Client: The target is a phage ABA sandwich domain-containing protein: MIHLIDRLHDAKETLAPVQSRYRVVFEDPAHPDVPACVLVPDPNWLACALAGGILPPVETYIRDREIEERFMAEHPGETFRWSEHGGASHPYADPIPAMTEEEAIEYLIQKDIPPRVWRDYRGNRCILRIVPVELVPSDRSFRNAWRVAQDIEEEMAA

The starting design is an 89-residue minibinder: REISLKVKYSRGRISIYLEDDDDDDFVFDFEDDFDDFGEGLFDDILDAVEKFAEKRGIEISPADIDIEINSGFFDDDDDEFYIYVYIYV

Modelled complex:
């Protein structure tokens, strides 16, 4: 089994980068006075997600003391390592199959956006939206005034 | 005016760079709580930005901060990912 980091490096050398058609725009409810933030999928990472057989299950990135304690109990004498991506380290976890671009975006939301944003605990207003890249303003000086205004729907249409 | 910061986050350490000038490296060490990792990421970034601004004598408002996450992949020489922060002064 090849370590996750080595699989990612190998993939970067062999796969053509894929530019995402989407951005994720979200507000952090703990910082309501900060304008909406933008998540941009890395083109090399997206290529890995679409190819499949490279990325681990998204759960390996969720830091949780229960996960770490379970790992230590099930793997006595092994070194527990946190990956660069902050999950309970299972660098040899079985890779997942190819994802659609939309599935890859959902993966990144869970991996890289604070859980308080995407767990929908704030009632009726949506604070996270997946939008076509063309809808994100290119002039950053005006981004401090915009807010997310639409609910996330099951089809994730913008 | 726009000040561009590149924030590198790795294992409880945040490094802040001015995008055009490596001589202004500014590093914070944060000890992450396993129960709250990921929940506190933006709290840590904003705290680091505030401390950067204090050191540089810059007055900032939260409304002038623009955070962009380069999500997913890492550099060939570096297994961390980057967050871009733009400050308008």
């Amino acid at each position: 089994m090849i370590h996750l980091i080595d699989r990612l490096h190998d993939a970067k050398e062999t796969l053509a980068p894929v530019q995402s058609r989407y951005r994720v725009v979200f507000e952090d409810p703990a910082h309501p006075d900060v304008p909406a933030c933008v998540l941009v999928p890395d083109p090399n990472w997206l290529a890995c997600a679409l190819a499949g057989g490279i990325l681990p299950p998204v759960e390996t990135y969720i830091r949780d003391r229960e996960i770490e304690e379970r790992f230590m109990a099930e793997h006595p004498g092994e070194t527990f390592r946190w990956s660069e991506h902050g999950g309970a380290s299972h660098p040899y976890a079985d890779p997942i199959p190819a994802m659609t671009e939309e599935e890859a975006i959902e993966y990144l939301i869970q991996k890289d956006i604070p859980p308080r944003v995407w767990r929908d605990y704030r009632g009726n207003r949506c604070i996270l939206r997946i939008v076509p890249v063309e809808l994100v303003p290119s002039d950053r000086s005006f981004r401090n005034a915009w807010r997310v205004a639409q609910d996330i729907e099951e089809e994730m249409a913008a | 005016r726009e000040i561009s910061l590149k924030v590198k986050y790795s294992r409880g350490r945040i490094s802040i760079y001015l995008e055009d000038d490596d001589d202004d490296d500014f590093v914070f060490d944060f000890e992450d709580d396993f129960d709250d990792f990921g929940e506190g990421l933006f709290d840590d970034i904003l705290d680091a930005v505030e401390k950067f601004a204090e050191k540089r004598g810059i007055e900032i408002s939260p409304a002038d901060i623009d955070i962009e996450i380069n999500s997913g992949f890492f550099d060939d020489d570096d297994d961390e990912f980057y967050i871009y922060v733009y400050i308008y002064v």

Where do they meet?

Consultant: Binder residues 67 to 71 form a strand that pairs with the target's backbone at V38, V40 and D42. The binder's first helix lies against target F26, H31 and P114 to R116, and the following strand's tyrosines reach target R140. Loop residues after position 71 meet the target helix bearing L8 and K12. All structures and outcomes here are computational predictions, with nothing measured.

Client: What does E2S/N70W/S71W do?

Consultant: E2 grazes target R140, and N70 brushes target V40 and D42. S71 pairs with the target backbone, nestles against its L39 and L108, and hydrogen-bonds to its D112. The variant ranks far worse, with no reliable predicted complex. Tryptophans may crowd the paired strands, though no swap is isolated.

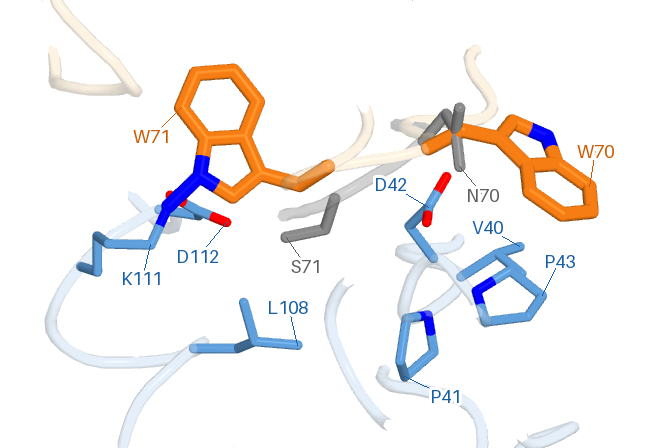
S71W and N70W near target V40, D42 and D112, with old side chains gray, new ones orange and target residues blue. Each close-up shows one of several predicted models, with close polar atoms joined by dashes; some don't hold up in repeat predictions, and the text doesn't count them.

Client: And S71K alone?

Consultant: Replacing that same serine ranks worse. Lysine forms a salt bridge with target D112 but approaches the like-charged K111, and binder E39 loses contact with target P115. A long, positive side chain probably fits poorly here.

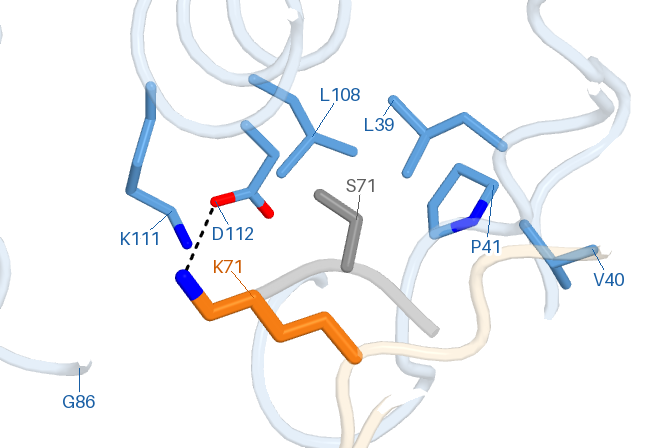
S71K beside target L108, K111 and D112.

Client: How about D64W/I67L/S71Y?

Consultant: Besides S71, this replaces D64, which skims target N144, and I67, which rests on target C37 and pairs with V38. It ranks far worse, and no dependable pose emerges. Bulk at 71 is again a suspect, but the other swaps could contribute.

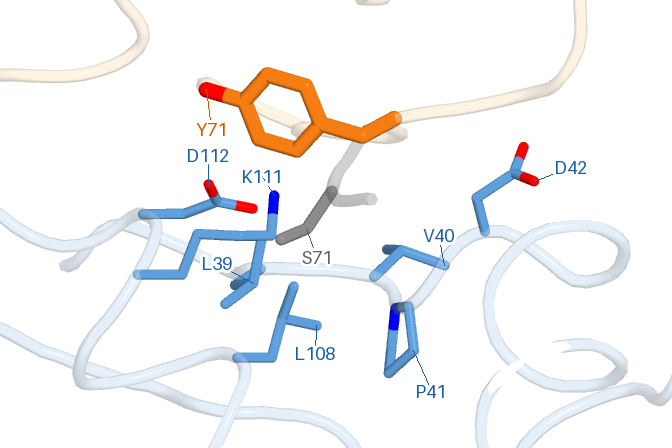
S71Y near target L39, L108 and D112.

Client: What happens with D36Y?

Consultant: D36 sits in a loop without lasting target contact. The ranking stays about level. Tyrosine only brushes target R65 and E68, apparently too lightly to matter.

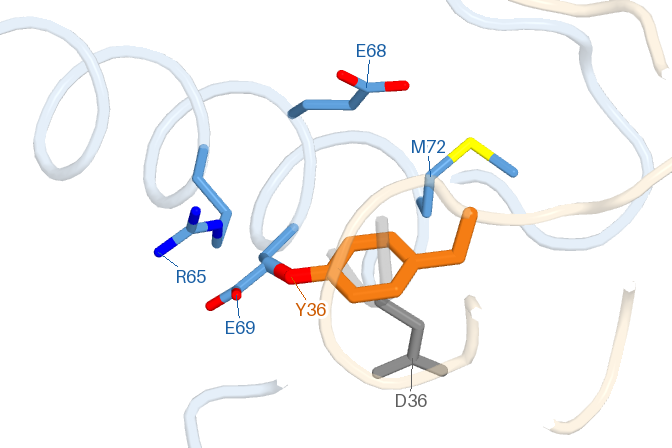
D36Y near target R65 and E68, with the old binder overlaid on the new pose.

Client: And D79F?

Consultant: Loop residue D79 lies near the like-charged target E84. The variant ranks about the same. Phenylalanine removes that repulsion and meets target I5 and L8, so the contacts don't explain the lack of gain.

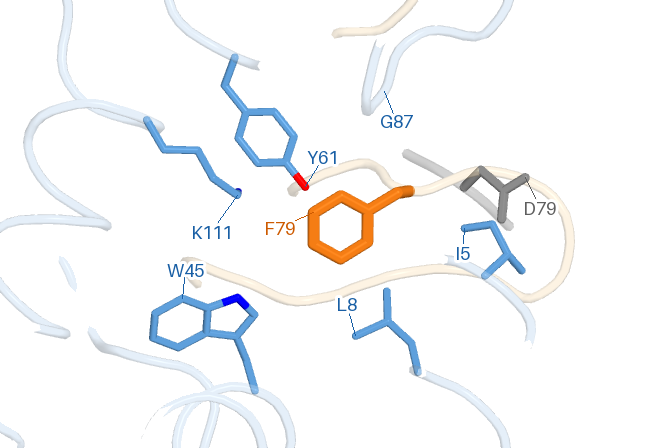
D79F near target I5 and L8, with the old binder overlaid on the new pose.

Client: What about S10K/D32R/L46F?

Consultant: S10 and D32 have no steady partners, while helix residue L46 leans on target H31. The ranking hardly moves. The new charges find no partners either, and F46 adds target V34, suggesting room for a ring but little reward.

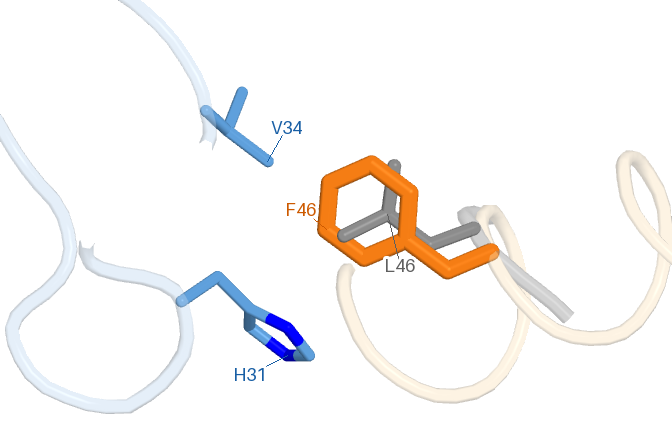
L46F beside target H31 and V34.

Client: How does I65V/I69P/D76E fare?

Consultant: I65 grazes target V34 and P35, and D76 forms a salt bridge with target K12. I69 sits against target F26 and L39 and pairs with V38 and V40. This ranks far worse, without a credible pose. Proline lacks the backbone NH needed for strand pairing, making it the likeliest cause, though it isn't tested alone.

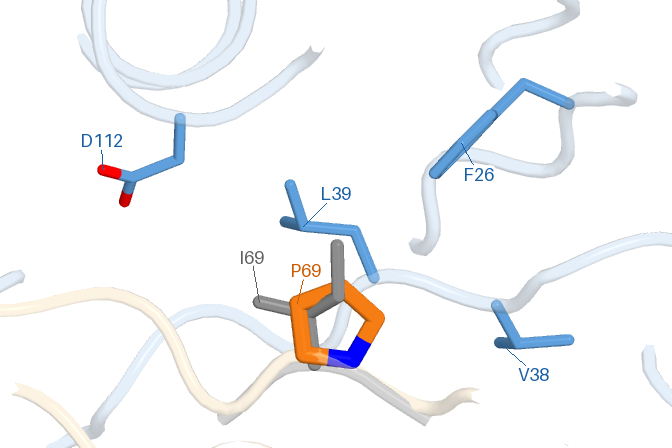
I69P near target F26, V38 and L39.

Client: What does A63N change?

Consultant: Loop residue A63 lightly touches target D33, P35 and N144. The variant ranks much the same. N63 hydrogen-bonds to target R147 and, through its backbone, N144. Such exposed bonds may merely replace bonds to water.

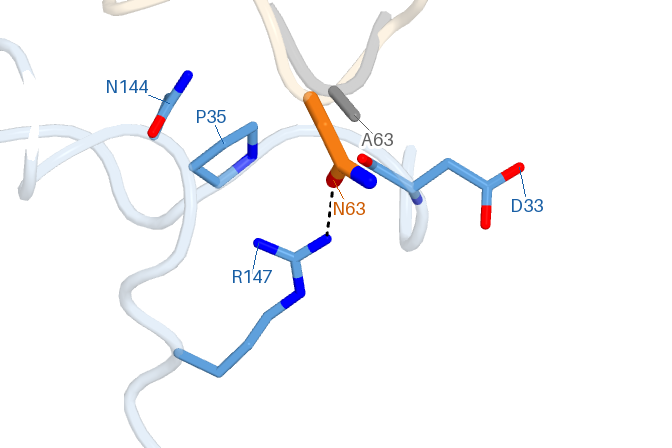
A63N near target N144 and R147.

Client: And G38S/F42I/F74P?

Consultant: G38 skims target P114 and P115. F42, in the helix, covers target F26, D28, C37 and P114, and F74 lies on target L8 and H9. The variant ranks better and becomes the best design so far. The pose shifts, with S38 hydrogen-bonding to the target backbone at K111 and I113, I42 keeping P114, and P74 keeping H9. Binder D36 gains a salt bridge to target R119. Serine's hydroxyl may anchor the loop, but the swaps share the credit.

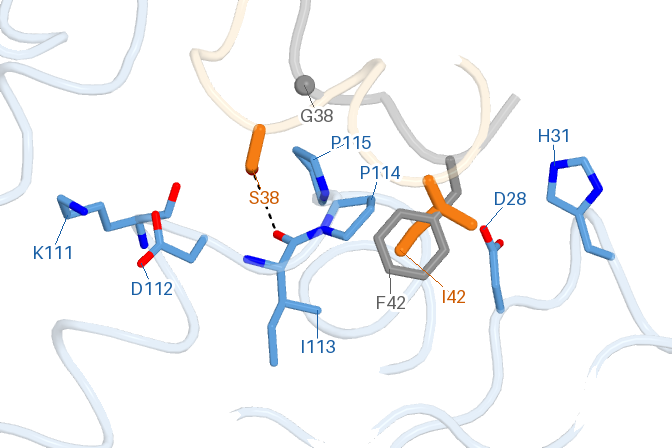
F42I and G38S near target K111, I113 and P114.

Client: On that design, what about R11V/A63G/S71Y?

Consultant: R11 rests on target W82, A63 grazes target D33, P35 and R143, and S71 hydrogen-bonds to target D112. It ranks worse. V11 keeps W82 and G63 stays peripheral, while Y71 trades the hydrogen bond for contact with target K111. That fits a preference for a small residue at 71, without isolating it.

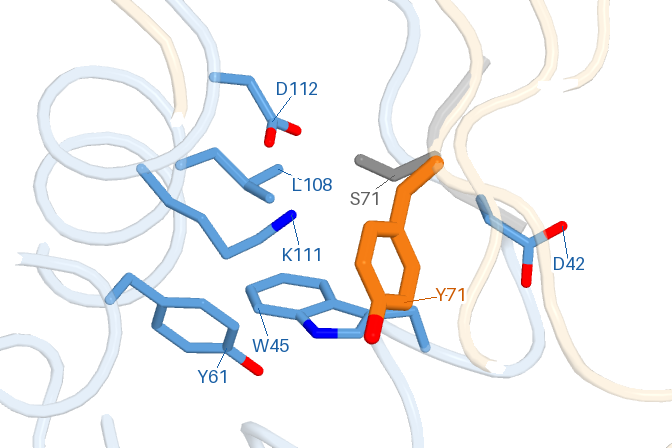
S71Y near target K111 and D112.

Client: How about I67F/F73Q/I83Y?

Consultant: I67 lies on target C37, F73 sits among target L8, K12, N44, W45 and C48, and I83 brushes target D112. The variant ranks far worse. F67 keeps the strand pairing and adds target V34, while Y83 finds no steady partner. Q73 hydrogen-bonds to the target backbone at L8 and W45 but touches less of this largely hydrophobic patch. Losing the ring is a plausible cause, though the other swaps may matter.

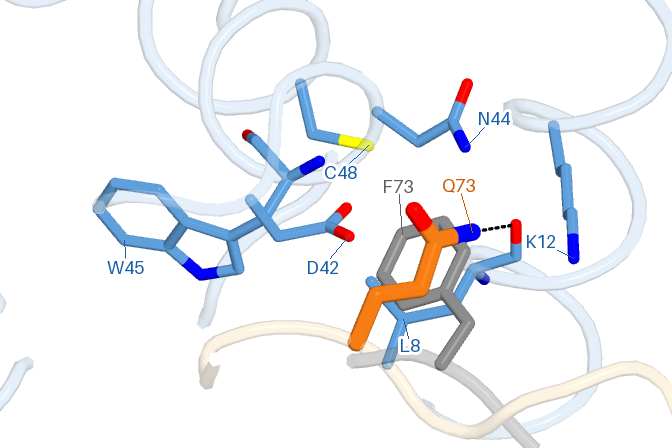
F73Q among target L8, N44, W45 and C48.

Client: And D32E/P74V/I83V?

Consultant: D32 skims target R63 and W82, P74 touches target H9, and I83 grazes target D112. The ranking is essentially unchanged. In a shifted pose, V74 meets target L8, N44 and W45, and its backbone bonds to K12, but binder D36 loses its salt bridge. E32 and V83 lack steady contacts. Gains and losses may cancel.

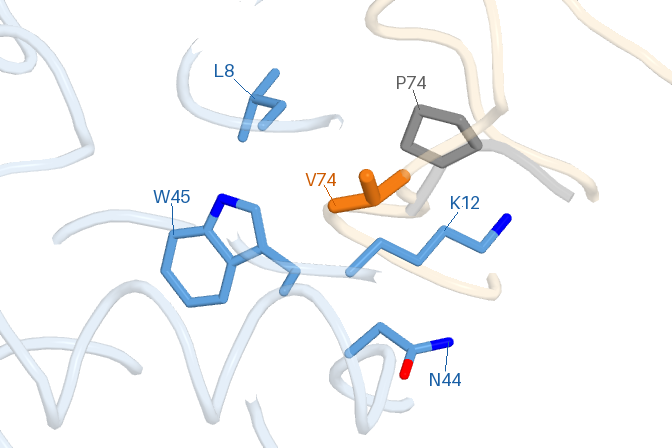
P74V near target L8, K12 and W45, with the old binder overlaid on the new pose.

Client: What does I67V do alone?

Consultant: It trims the isoleucine lying on target C37, and ranks worse. Valine keeps that contact and the pairing with target V38, while binder D36 slips off target P115. The missing carbon probably loosens the fit, though the contacts barely show it.

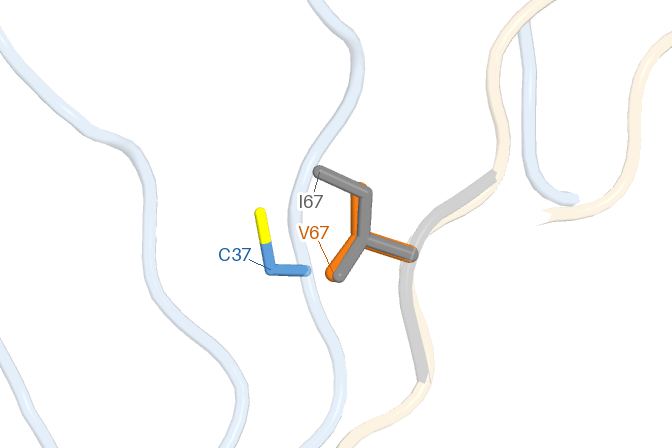
I67V beside target C37.

Client: What about D36Y/D66S/D75E?

Consultant: D36 now touches target P115 and forms a salt bridge with R119. D66 bridges to target R143, and D75 has no steady partner. This ranks better and becomes the best design so far. The pose shifts, and Y36 hydrogen-bonds to target D112. E75 reaches target L4, I5 and Y61, hydrogen-bonding to the tyrosine. S66 only grazes R143, which binder E68 takes over. Glutamate's extra reach may help, but no swap is isolated, and D36Y alone was neutral on the starting design.

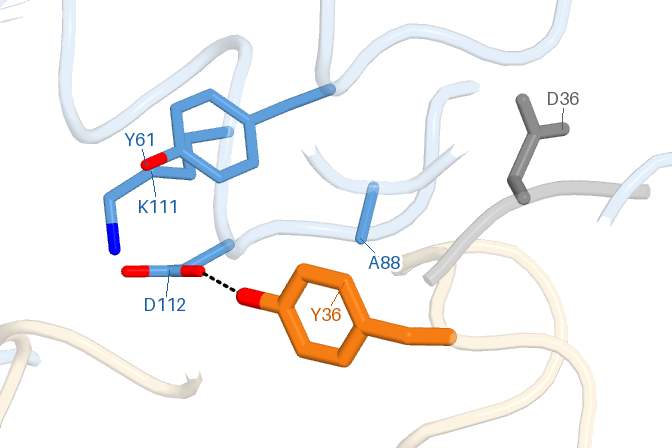
D36Y near target Y61 and D112, with the old binder overlaid on the new pose.

Client: And E2I on top of that?

Consultant: E2, in the first strand, now forms a salt bridge with target R140. The variant ranks better, so the swap is kept. Isoleucine lies against R140, perhaps along its hydrocarbon stem. Binder D32, D33 and D35 gain backbone hydrogen bonds to target R63 and R65, while Y36 loses its bond to D112. The benefit may therefore be partly indirect.

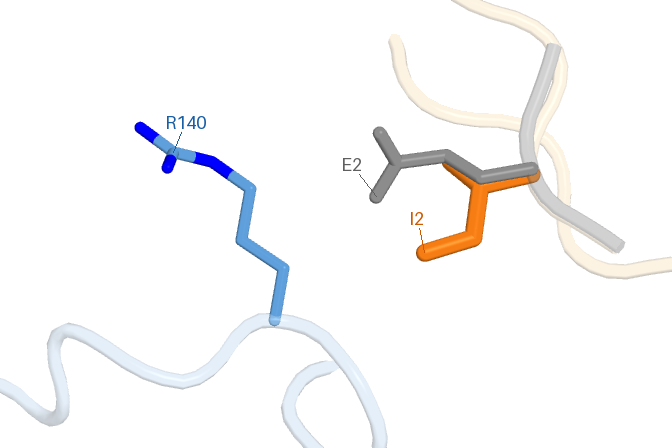
E2I beside target R140.

Client: How does R13Y/I65K/D79N do?

Consultant: R13 has no lasting contact, I65 brushes target V34 and P35, and D79 grazes target K12. It ranks far worse. The new side chains touch little, but the pose shifts, I2 leaves target R140, and binder D32 and D33 lose their backbone bonds. Lysine at 65 might disturb the binder's own packing, though the contacts don't identify a cause.

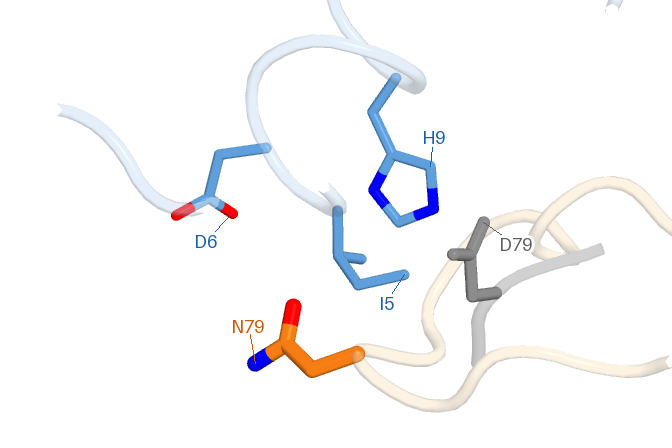
D79N near target I5, D6 and H9, with the old binder overlaid on the new pose.

Client: Which design comes out best overall?

Consultant: The one carrying E2I/D36Y/G38S/F42I/D66S/F74P/D75E, which ranks far better than the start and has a confidently predicted interface: RIISLKVKYSRGRISIYLEDDDDDDFVFDFEDDFDYFSEGLIDDILDAVEKFAEKRGIEISPADISIEINSGFPEDDDDEFYIYVYIYV

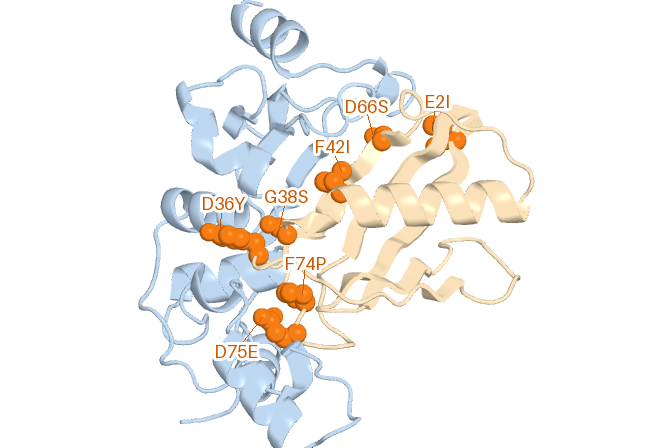
The final complex, with the target pale blue, the binder pale orange and side chains changed from the start as orange spheres.

Client: So what does this target want from a binder?

Consultant: The predictions favor an intact strand paired with target V38 to D42, with isoleucines at binder 67 and 69 over target C37 and F26, and a small serine at 71 beside D112. They favor a hydrophobic ring at binder 73 near target L8 and W45, and isoleucine at 2, alongside Y86 and Y88, against target R140. Binder S38 and I42 near target I113 and P114, and E75 at target Y61, belong to favorable combinations, with individual credit unresolved.

They disfavor lysine at 71 and valine at 67. On evidence from combined swaps, also avoid aromatics at 71, proline in the paired strand and a polar residue at 73. Extra peripheral contacts alone bring little predicted gain.